Mutational analysis of a minibinder against a DUF4194 domain-containing protein

The target was a DUF4194 domain-containing protein from Pseudomonadota, possibly a single domain of it. Its binding site was mostly helical, with nonpolar side chains bordered by charged residues and loops.

Target sequence: MLKTIQLTKLTKLGEIFQWLNSGKHINRLAEPVLWAELEQEQAQYELLFQQLGYRLRMDGRGFAWFHTDDANSNVSKATRNLALVLMVLFDFQADNHQQLGRFTDWLIDTPLLTAIFDKHRDLLQAESLDVDSMVQVYDSATRYGFAQAQAAGWRLLPAAARYLDHFQELAQRQQQDNQDNNEIELAETITEEDE

Starting 90-residue minibinder: EEEDEFFFFNDEDLPFIFFELFALKFVYRIRRILRSGDGDGDDNEEELRRLERRFERYFERFLERFGGFDEERVDRYRSRLRAFRDLREQ

In silico complex, binder last:
Amino acid sequence: MLKTIQLTKLTKLGEIFQWLNSGKHINRLAEPVLWAELEQEQAQYELLFQQLGYRLRMDGRGFAWFHTDDANSNVSKATRNLALVLMVLFDFQADNHQQLGRFTDWLIDTPLLTAIFDKHRDLLQAESLDVDSMVQVYDSATRYGFAQAQAAGWRLLPAAARYLDHFQELAQRQQQDNQDNNEIELAETITEEDE
Amino acid sequence: EEEDEFFFFNDEDLPFIFFELFALKFVYRIRRILRSGDGDGDDNEEELRRLERRFERYFERFLERFGGFDEERVDRYRSRLRAFRDLREQ
Repeated sequence: MLKTIQLTKLTKLGEIFQWLNSGKHINRLAEPVLWAELEQEQAQYELLFQQLGYRLRMDGRGFAWFHTDDANSNVSKATRNLALVLMVLFDFQADNHQQLGRFTDWLIDTPLLTAIFDKHRDLLQAESLDVDSMVQVYDSATRYGFAQAQAAGWRLLPAAARYLDHFQELAQRQQQDNQDNNEIELAETITEEDE
Repeated sequence: EEEDEFFFFNDEDLPFIFFELFALKFVYRIRRILRSGDGDGDDNEEELRRLERRFERYFERFLERFGGFDEERVDRYRSRLRAFRDLREQ
């Protein structure tokens, strides 16, 4: 069944396309006007972009992006660095009993990054990262809609859930294993040889 | 270093990237235990066995979900697991 696209309803089409085609995320919290039209006309935008070779992804948590299969070494390296920085953040906050689902509430500042580096020093150094390079990763994440700058650091935007989802998939399996072996996981946390 | 490398984030690579990073995290956690647990080897051996089994389960689940993908990456992580087992048996 063919669907008709009503271009007169897509008043933000040019802005939305240029934003997404630059590799950026549209977050409801950061771009509410663009988000509102995307949400209201989602089926039309999905069809239109599909005909142009773009796969629009919209998440009910309030963010949208273009899905891509195109892997190149530079994009993969940047994705890896962001994934590493977010993994150690999520791991650190989980160990500090923070709710991972409330990750947008966290203030990510230099004291926090220093504490994370101290805990994951061997891993981060092996990947050629330190506090200064982590700052650069968060600055870059701001440009693409994963974070927002704050006076003293950053807060994550909902789009960072793309990374949290993969972390939680592994943590959910670890969490299920922990329910089977609570004593073991608690002992690992309590021994705190990283402290 | 190479700023502005974020044009599009590759959704197809992301699960593999996270699995690689989680495997490295396990390896470094294991190495820290080996370094710091010289005083009581029995408790550390038991903890290392549990960590090894947890990593093996995650690795098996990853292969089941993505088992038609790049075998070179899979073999690299198998080699890391074997290296851990060799260190543990010393």

All structures and binding effects described here were predicted computationally, not measured. In the starting model, the binder's first helix lay across target A83, L84, M87, Y163, H166, F167 and L170. Its N-terminal loop reached target T79 and F146, and its second helix ran beside the target's C-terminal region. Each mutant was made from, and compared with, the best binder so far, called the parent.

Mutant 1. The binder bearing E1->K/F18->A/L24->E was predicted to underperform the parent. No reliable complex emerged. Binder F18 had rested against target A83, M87, Y163, H166 and F167, a largely nonpolar pocket that alanine would leave mostly empty. That loss was a plausible cause, although the mutant also put a charge at position 24, near target L123 and E127.

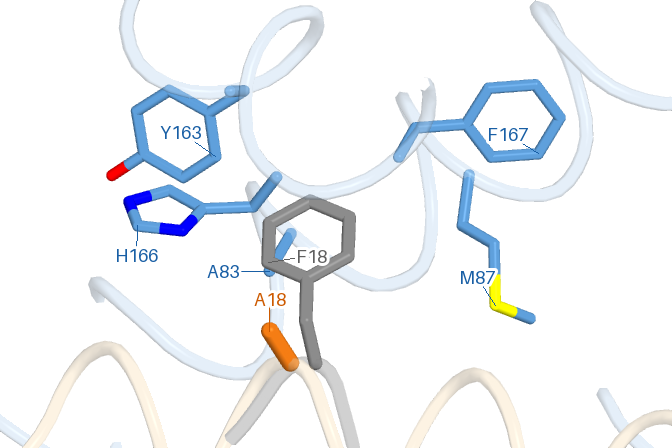
F18->A, laid onto the parent's pose, beside target A83, M87, Y163, H166 and F167, with the old side chain gray, the new one orange and target residues blue. The close-ups each come from a single predicted structure, whose polar contacts are dashed; the text follows the consensus of the predictions, so the two can differ.

Mutant 2. In complex with the target, the D13->Y/R50->K variant was computed to be roughly affinity-neutral. Binder D13 had only grazed target A71, whereas tyrosine lay against target S73 and V75. Binder K50 brushed target E185. The added contacts, probably peripheral, brought no evident benefit, and the parent was retained.

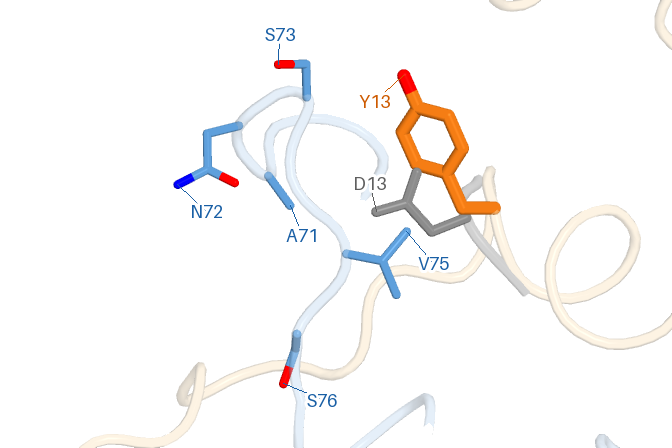
D13->Y beside target A71, S73 and V75.

Mutant 3. The binder bearing N10->V/D13->S/L21->W was predicted to stick to the target worse than the parent. It could not be placed with confidence. Binder N10 and D13 had made only glancing contacts, but L21 had nestled in the first helix's interface against target A83, L84 and M87. Tryptophan may have been too bulky there, though it was not tested alone.

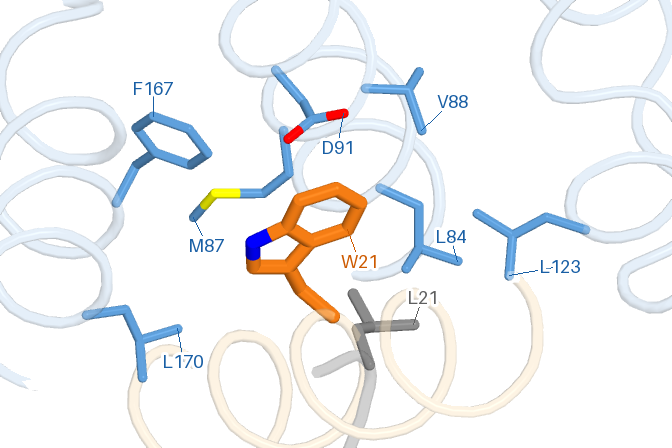
L21->W beside target L84, M87, V88 and L123.

Mutant 4. Put simply, F6->L/R29->N left predicted binding about as before. Binder position 6, in the loop, traded contact with target A78 for Y144, and position 29 lost a marginal touch on target T189. Binder R50 and R53 formed salt bridges to target E185 without net benefit. The parent stood.

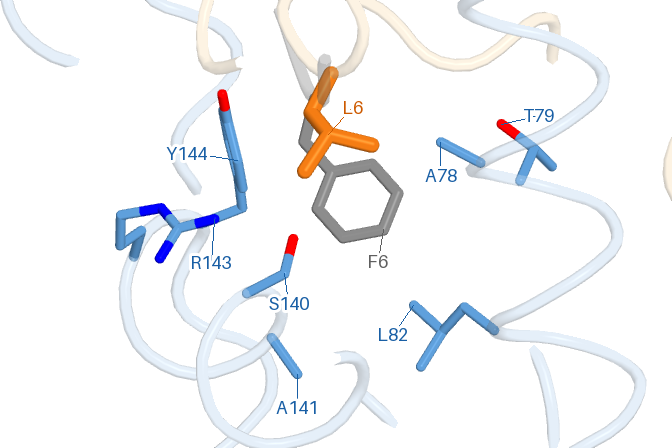
F6->L beside target A78 and Y144.

Mutant 5. F6->I/R54->Q/Y58->F was a predicted gain for binding and became the parent. The pose shifted, and binder I6 met target S22 instead of A78. In the second helix, position 54 exchanged a salt bridge to target E188 for a hydrogen bond and packing with N178. Binder F58, lacking tyrosine's hydroxyl, kept the nonpolar contact with target L170 but left Q174, which binder F26 now touched. The new seating may have helped, but no single mutation could be credited.

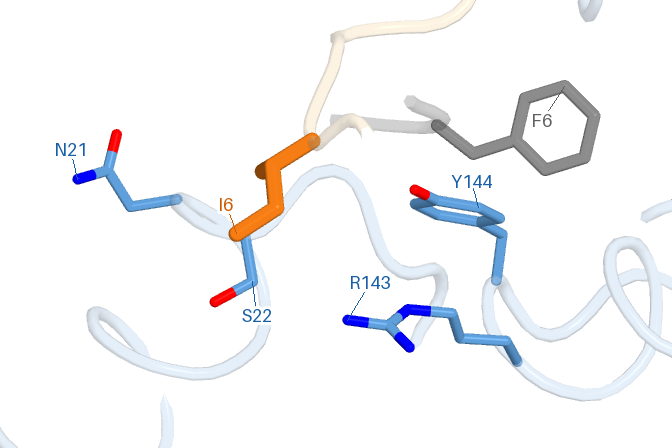
F6->I near target N21, S22 and Y144, with the old binder laid onto the new pose.

Mutant 6. E2->D/D11->E/F19->Y was expected to raise affinity and was carried forward. The longer binder E11 preserved hydrogen bonds to target W65 and H67 and the salt bridge to R162, while giving up backbone bonds with T68. Binder Y19 settled onto target L170, which phenylalanine had only skimmed, and binder F7 gained target Y144 and F146. Position 2 remained out of contact. Fuller nonpolar packing may have outweighed the lost bonds.

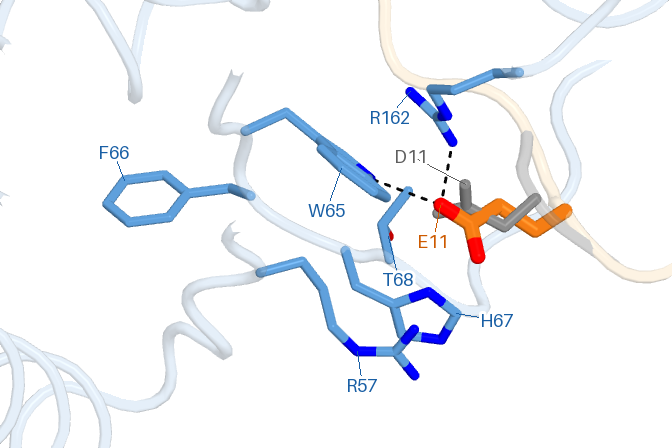
D11->E beside target W65, H67, T68 and R162.

Mutant 7. The binder bearing F7->M/R61->P fell short of the parent in the prediction. Of binder F7's partners, target A78, Y144 and F146, methionine kept only Y144. Proline removed the salt bridge from binder R61 to target D177 and, lacking a backbone NH, may have distorted the second helix. The bridge from binder R65 to target E169 also disappeared.

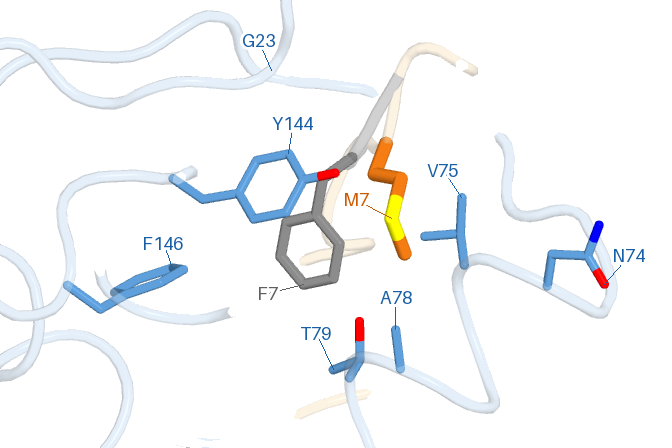
F7->M beside target A78, Y144 and F146.

Mutant 8. The F7->Y/R53->D variant was modelled as affinity-reducing. Binder Y7 likewise retained only target Y144, and nearby binder F9 lost its packing against target R162 and Y163. Binder R53 had scarcely reached target N181, but aspartate placed a negative charge near an acidic stretch of the target. Either looser loop packing or repulsion could have contributed.

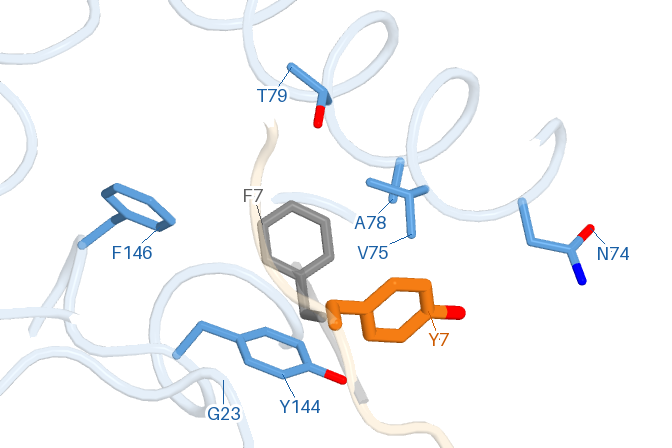
F7->Y beside target A78, Y144 and F146.

Mutant 9. The binder bearing F8->Y/P15->D/L21->F was predicted to stick far worse than the parent. Binder Y8 lost target N21 and G23, keeping T68. Binder D15 replaced packing on target H166 with a hydrogen bond, but an acid is costly to shield from water. Binder F21 held target L84 and M87 but lost A83. Together with mutant 3, this suggested that position 21 suited leucine better than an aromatic ring, although neither mutant isolated the effect.

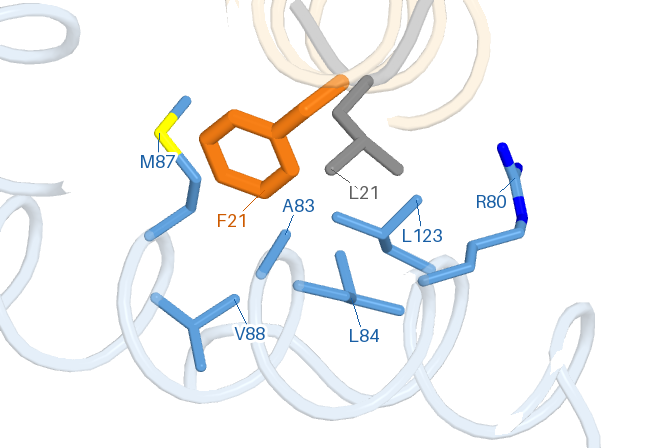
L21->F beside target A83, L84 and M87.

Mutant 10. In short, P15->A/K25->M made the modelled binder stick more tightly, and it became the parent. Binder M25 gave up lysine's salt bridge to target D91 and packed against M87, D91 and H120, plausibly extending the nonpolar interface. Binder A15 made little contact with target H166, but alanine generally favors a helix. Binder E11 switched its hydrogen bond from target H67 to H166, and binder F9 and L14 added contacts with target R162. The two mutations' contributions were not separated.

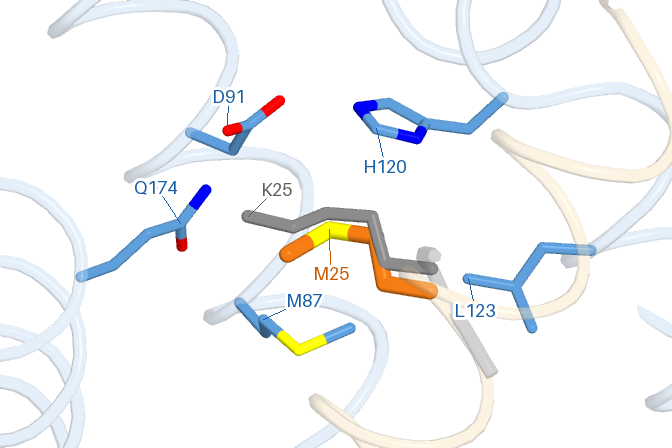
K25->M beside target M87, D91 and H120.

Mutant 11. A15->H/Y28->Q/R57->K was a predicted loss for binding. Binder H15 hydrogen-bonded to target H166 and touched E169 and L170, and binder K57 added a salt bridge to target D180. Binder Q28, however, lost target A126 from the D122, L123 and A126 patch that tyrosine had covered. The ring may have mattered more than the new bonds, or position 15 may have disfavored polar residues, as mutant 9 also hinted.

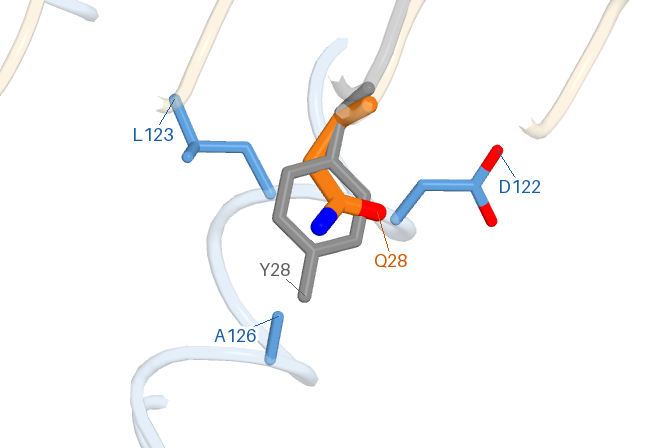
Y28->Q beside target D122, L123 and A126.

Mutant 12. I33->M/R53->N was expected to leave affinity essentially intact, and the parent was kept. Binder position 33 touched the target in neither form. Binder N53 lost arginine's packing on target N181 and E185 and its salt bridge to E185, suggesting that this outlying ion pair contributed little.

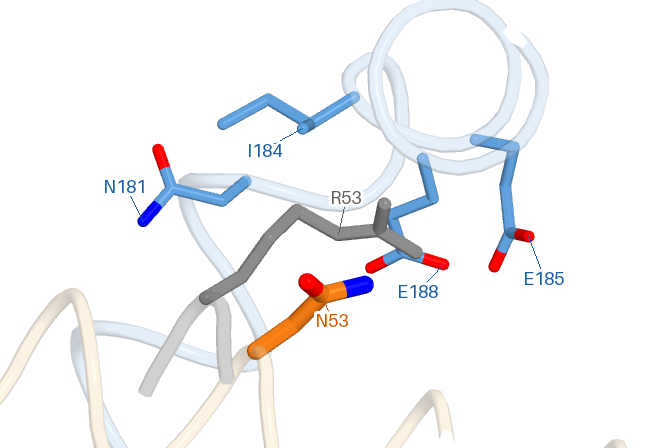
R53->N near target N181 and E185.

Mutant 13. The binder bearing F9->A/F18->W was computed to underperform the parent. Binder F9 had packed among target T79, F146, R162 and Y163, with a backbone hydrogen bond to R162, whereas alanine made only faint contacts. Binder W18 kept all of phenylalanine's partners and added target F90. Loss of the loop's aromatic anchor was the likelier cause, though strain from the larger ring was not excluded.

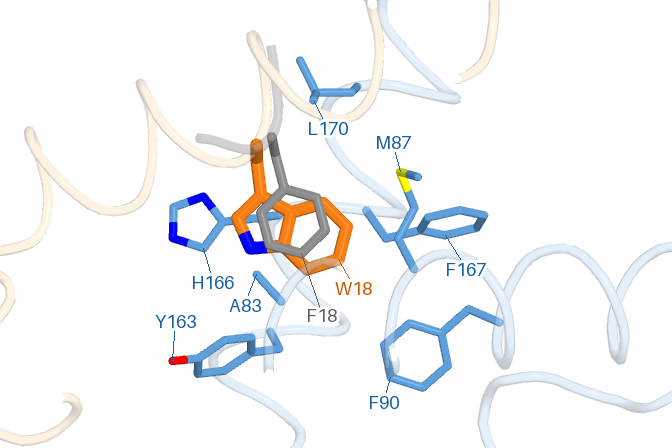
F18->W beside target A83, M87, F90, Y163, H166 and F167.

Mutant 14. The E3->H/R61->Y variant lowered the predicted affinity. Binder position 3 made no lasting contact either way. Binder Y61 still lay against target R173 and relieved a clash of positive charges there, but forfeited the salt bridge to D177. As mutant 7 had also lost that bridge, it appeared to be worth more than the repulsion cost.

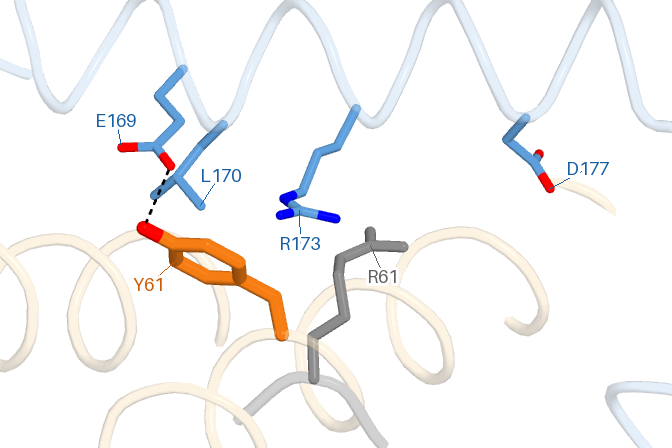
R61->Y beside target R173 and D177.

Mutant 15. The binder bearing E20->D/L87->E was predicted to stick better than the parent and replaced it. The shorter binder D20 maintained the salt bridge to target R80, while binder position 87, in the third helix, stayed off the interface. The contacts did not explain the gain.

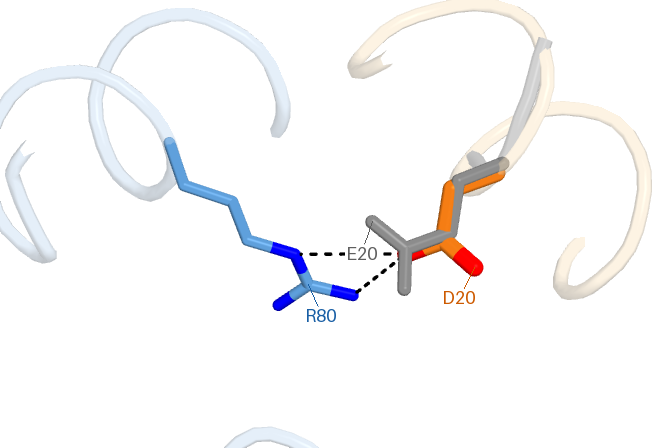
E20->D beside target R80.

Mutant 16. Put plainly, F7->G/F69->R left the binder's modelled grip much the same, and neither mutation was kept. In this parent, unlike that of mutants 7 and 8, binder F7 had no stable target contact, which may explain why it was dispensable. Glycine grazed target G23 and Y144, and binder I6 gained backbone hydrogen bonds to target S76 and T79 and packing on F146. Binder position 69 remained out of contact.

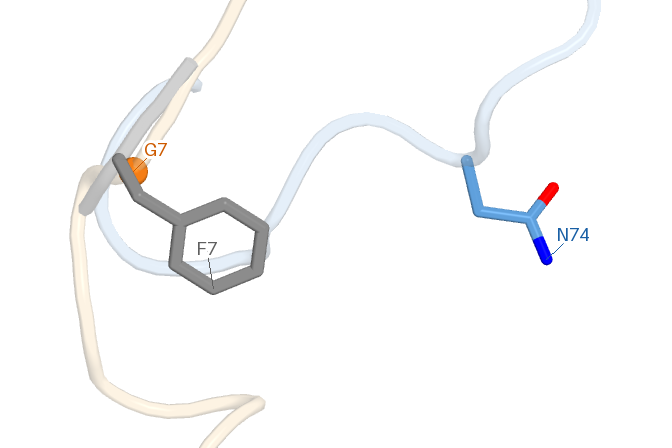
F7->G near target N74.

Mutant 17. F7->G/N10->S was predicted to be about binding-neutral and was not adopted. Binder G7 again made only light contacts. Binder S10 kept asparagine's packing on target T68 and its hydrogen bond to the D70 backbone, but lost the bond to the T68 backbone. A small polar residue seemed sufficient against this target loop.

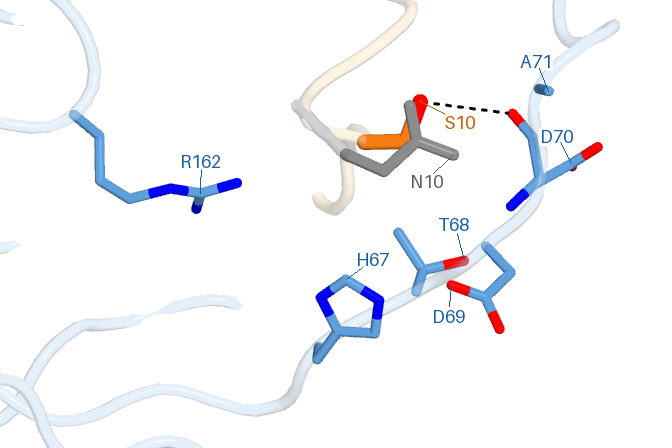
N10->S beside target T68 and D70.

The best design overall was mutant 15, which combined E2->D/F6->I/D11->E/P15->A/F19->Y/E20->D/K25->M/R54->Q/Y58->F/L87->E. It was predicted to bind far better than the starting design, with a confidently modelled interface.

Final sequence: EDEDEIFFFNEEDLAFIFYDLFALMFVYRIRRILRSGDGDGDDNEEELRRLERQFERFFERFLERFGGFDEERVDRYRSRLRAFRDEREQ

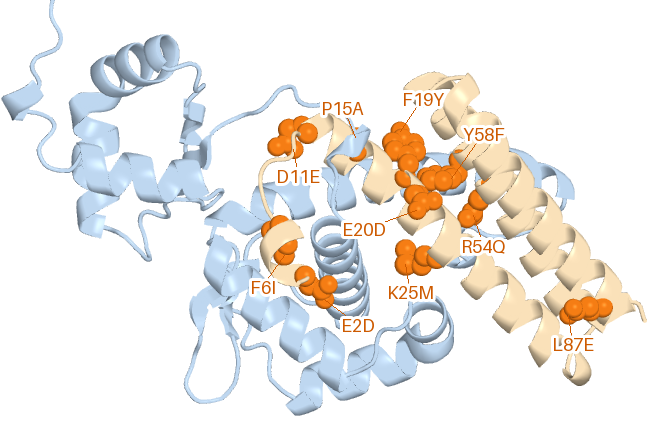
The final complex, with the target pale blue, the binder pale orange and side chains that differ from the start shown as orange spheres.

The predictions favored a nonpolar face on the binder's first helix: an aromatic residue at 18 against target A83, M87, Y163, H166 and F167, leucine at 21 against target A83, L84 and M87, and methionine at 25 beside target M87 and D91. Binder L14 and F22 supported this face but were never varied. Around it, the favored binder carried F9 against target T79 and F146, Y28 over target L123 and A126, Y19 and F58 on target L170, and a small alanine at 15. Its polar contacts included acids at 11 and 20 for target R162 and R80, Q54 for target N178, and R61 for target D177.

The predictions argued against truncating binder F9 or F18, putting aromatic rings at 21 or polar residues at 15, and replacing Y28 or R61, although each of these inferences came from combined mutations. Extra peripheral contacts, such as salt bridges to target E185, did not reliably improve predicted binding.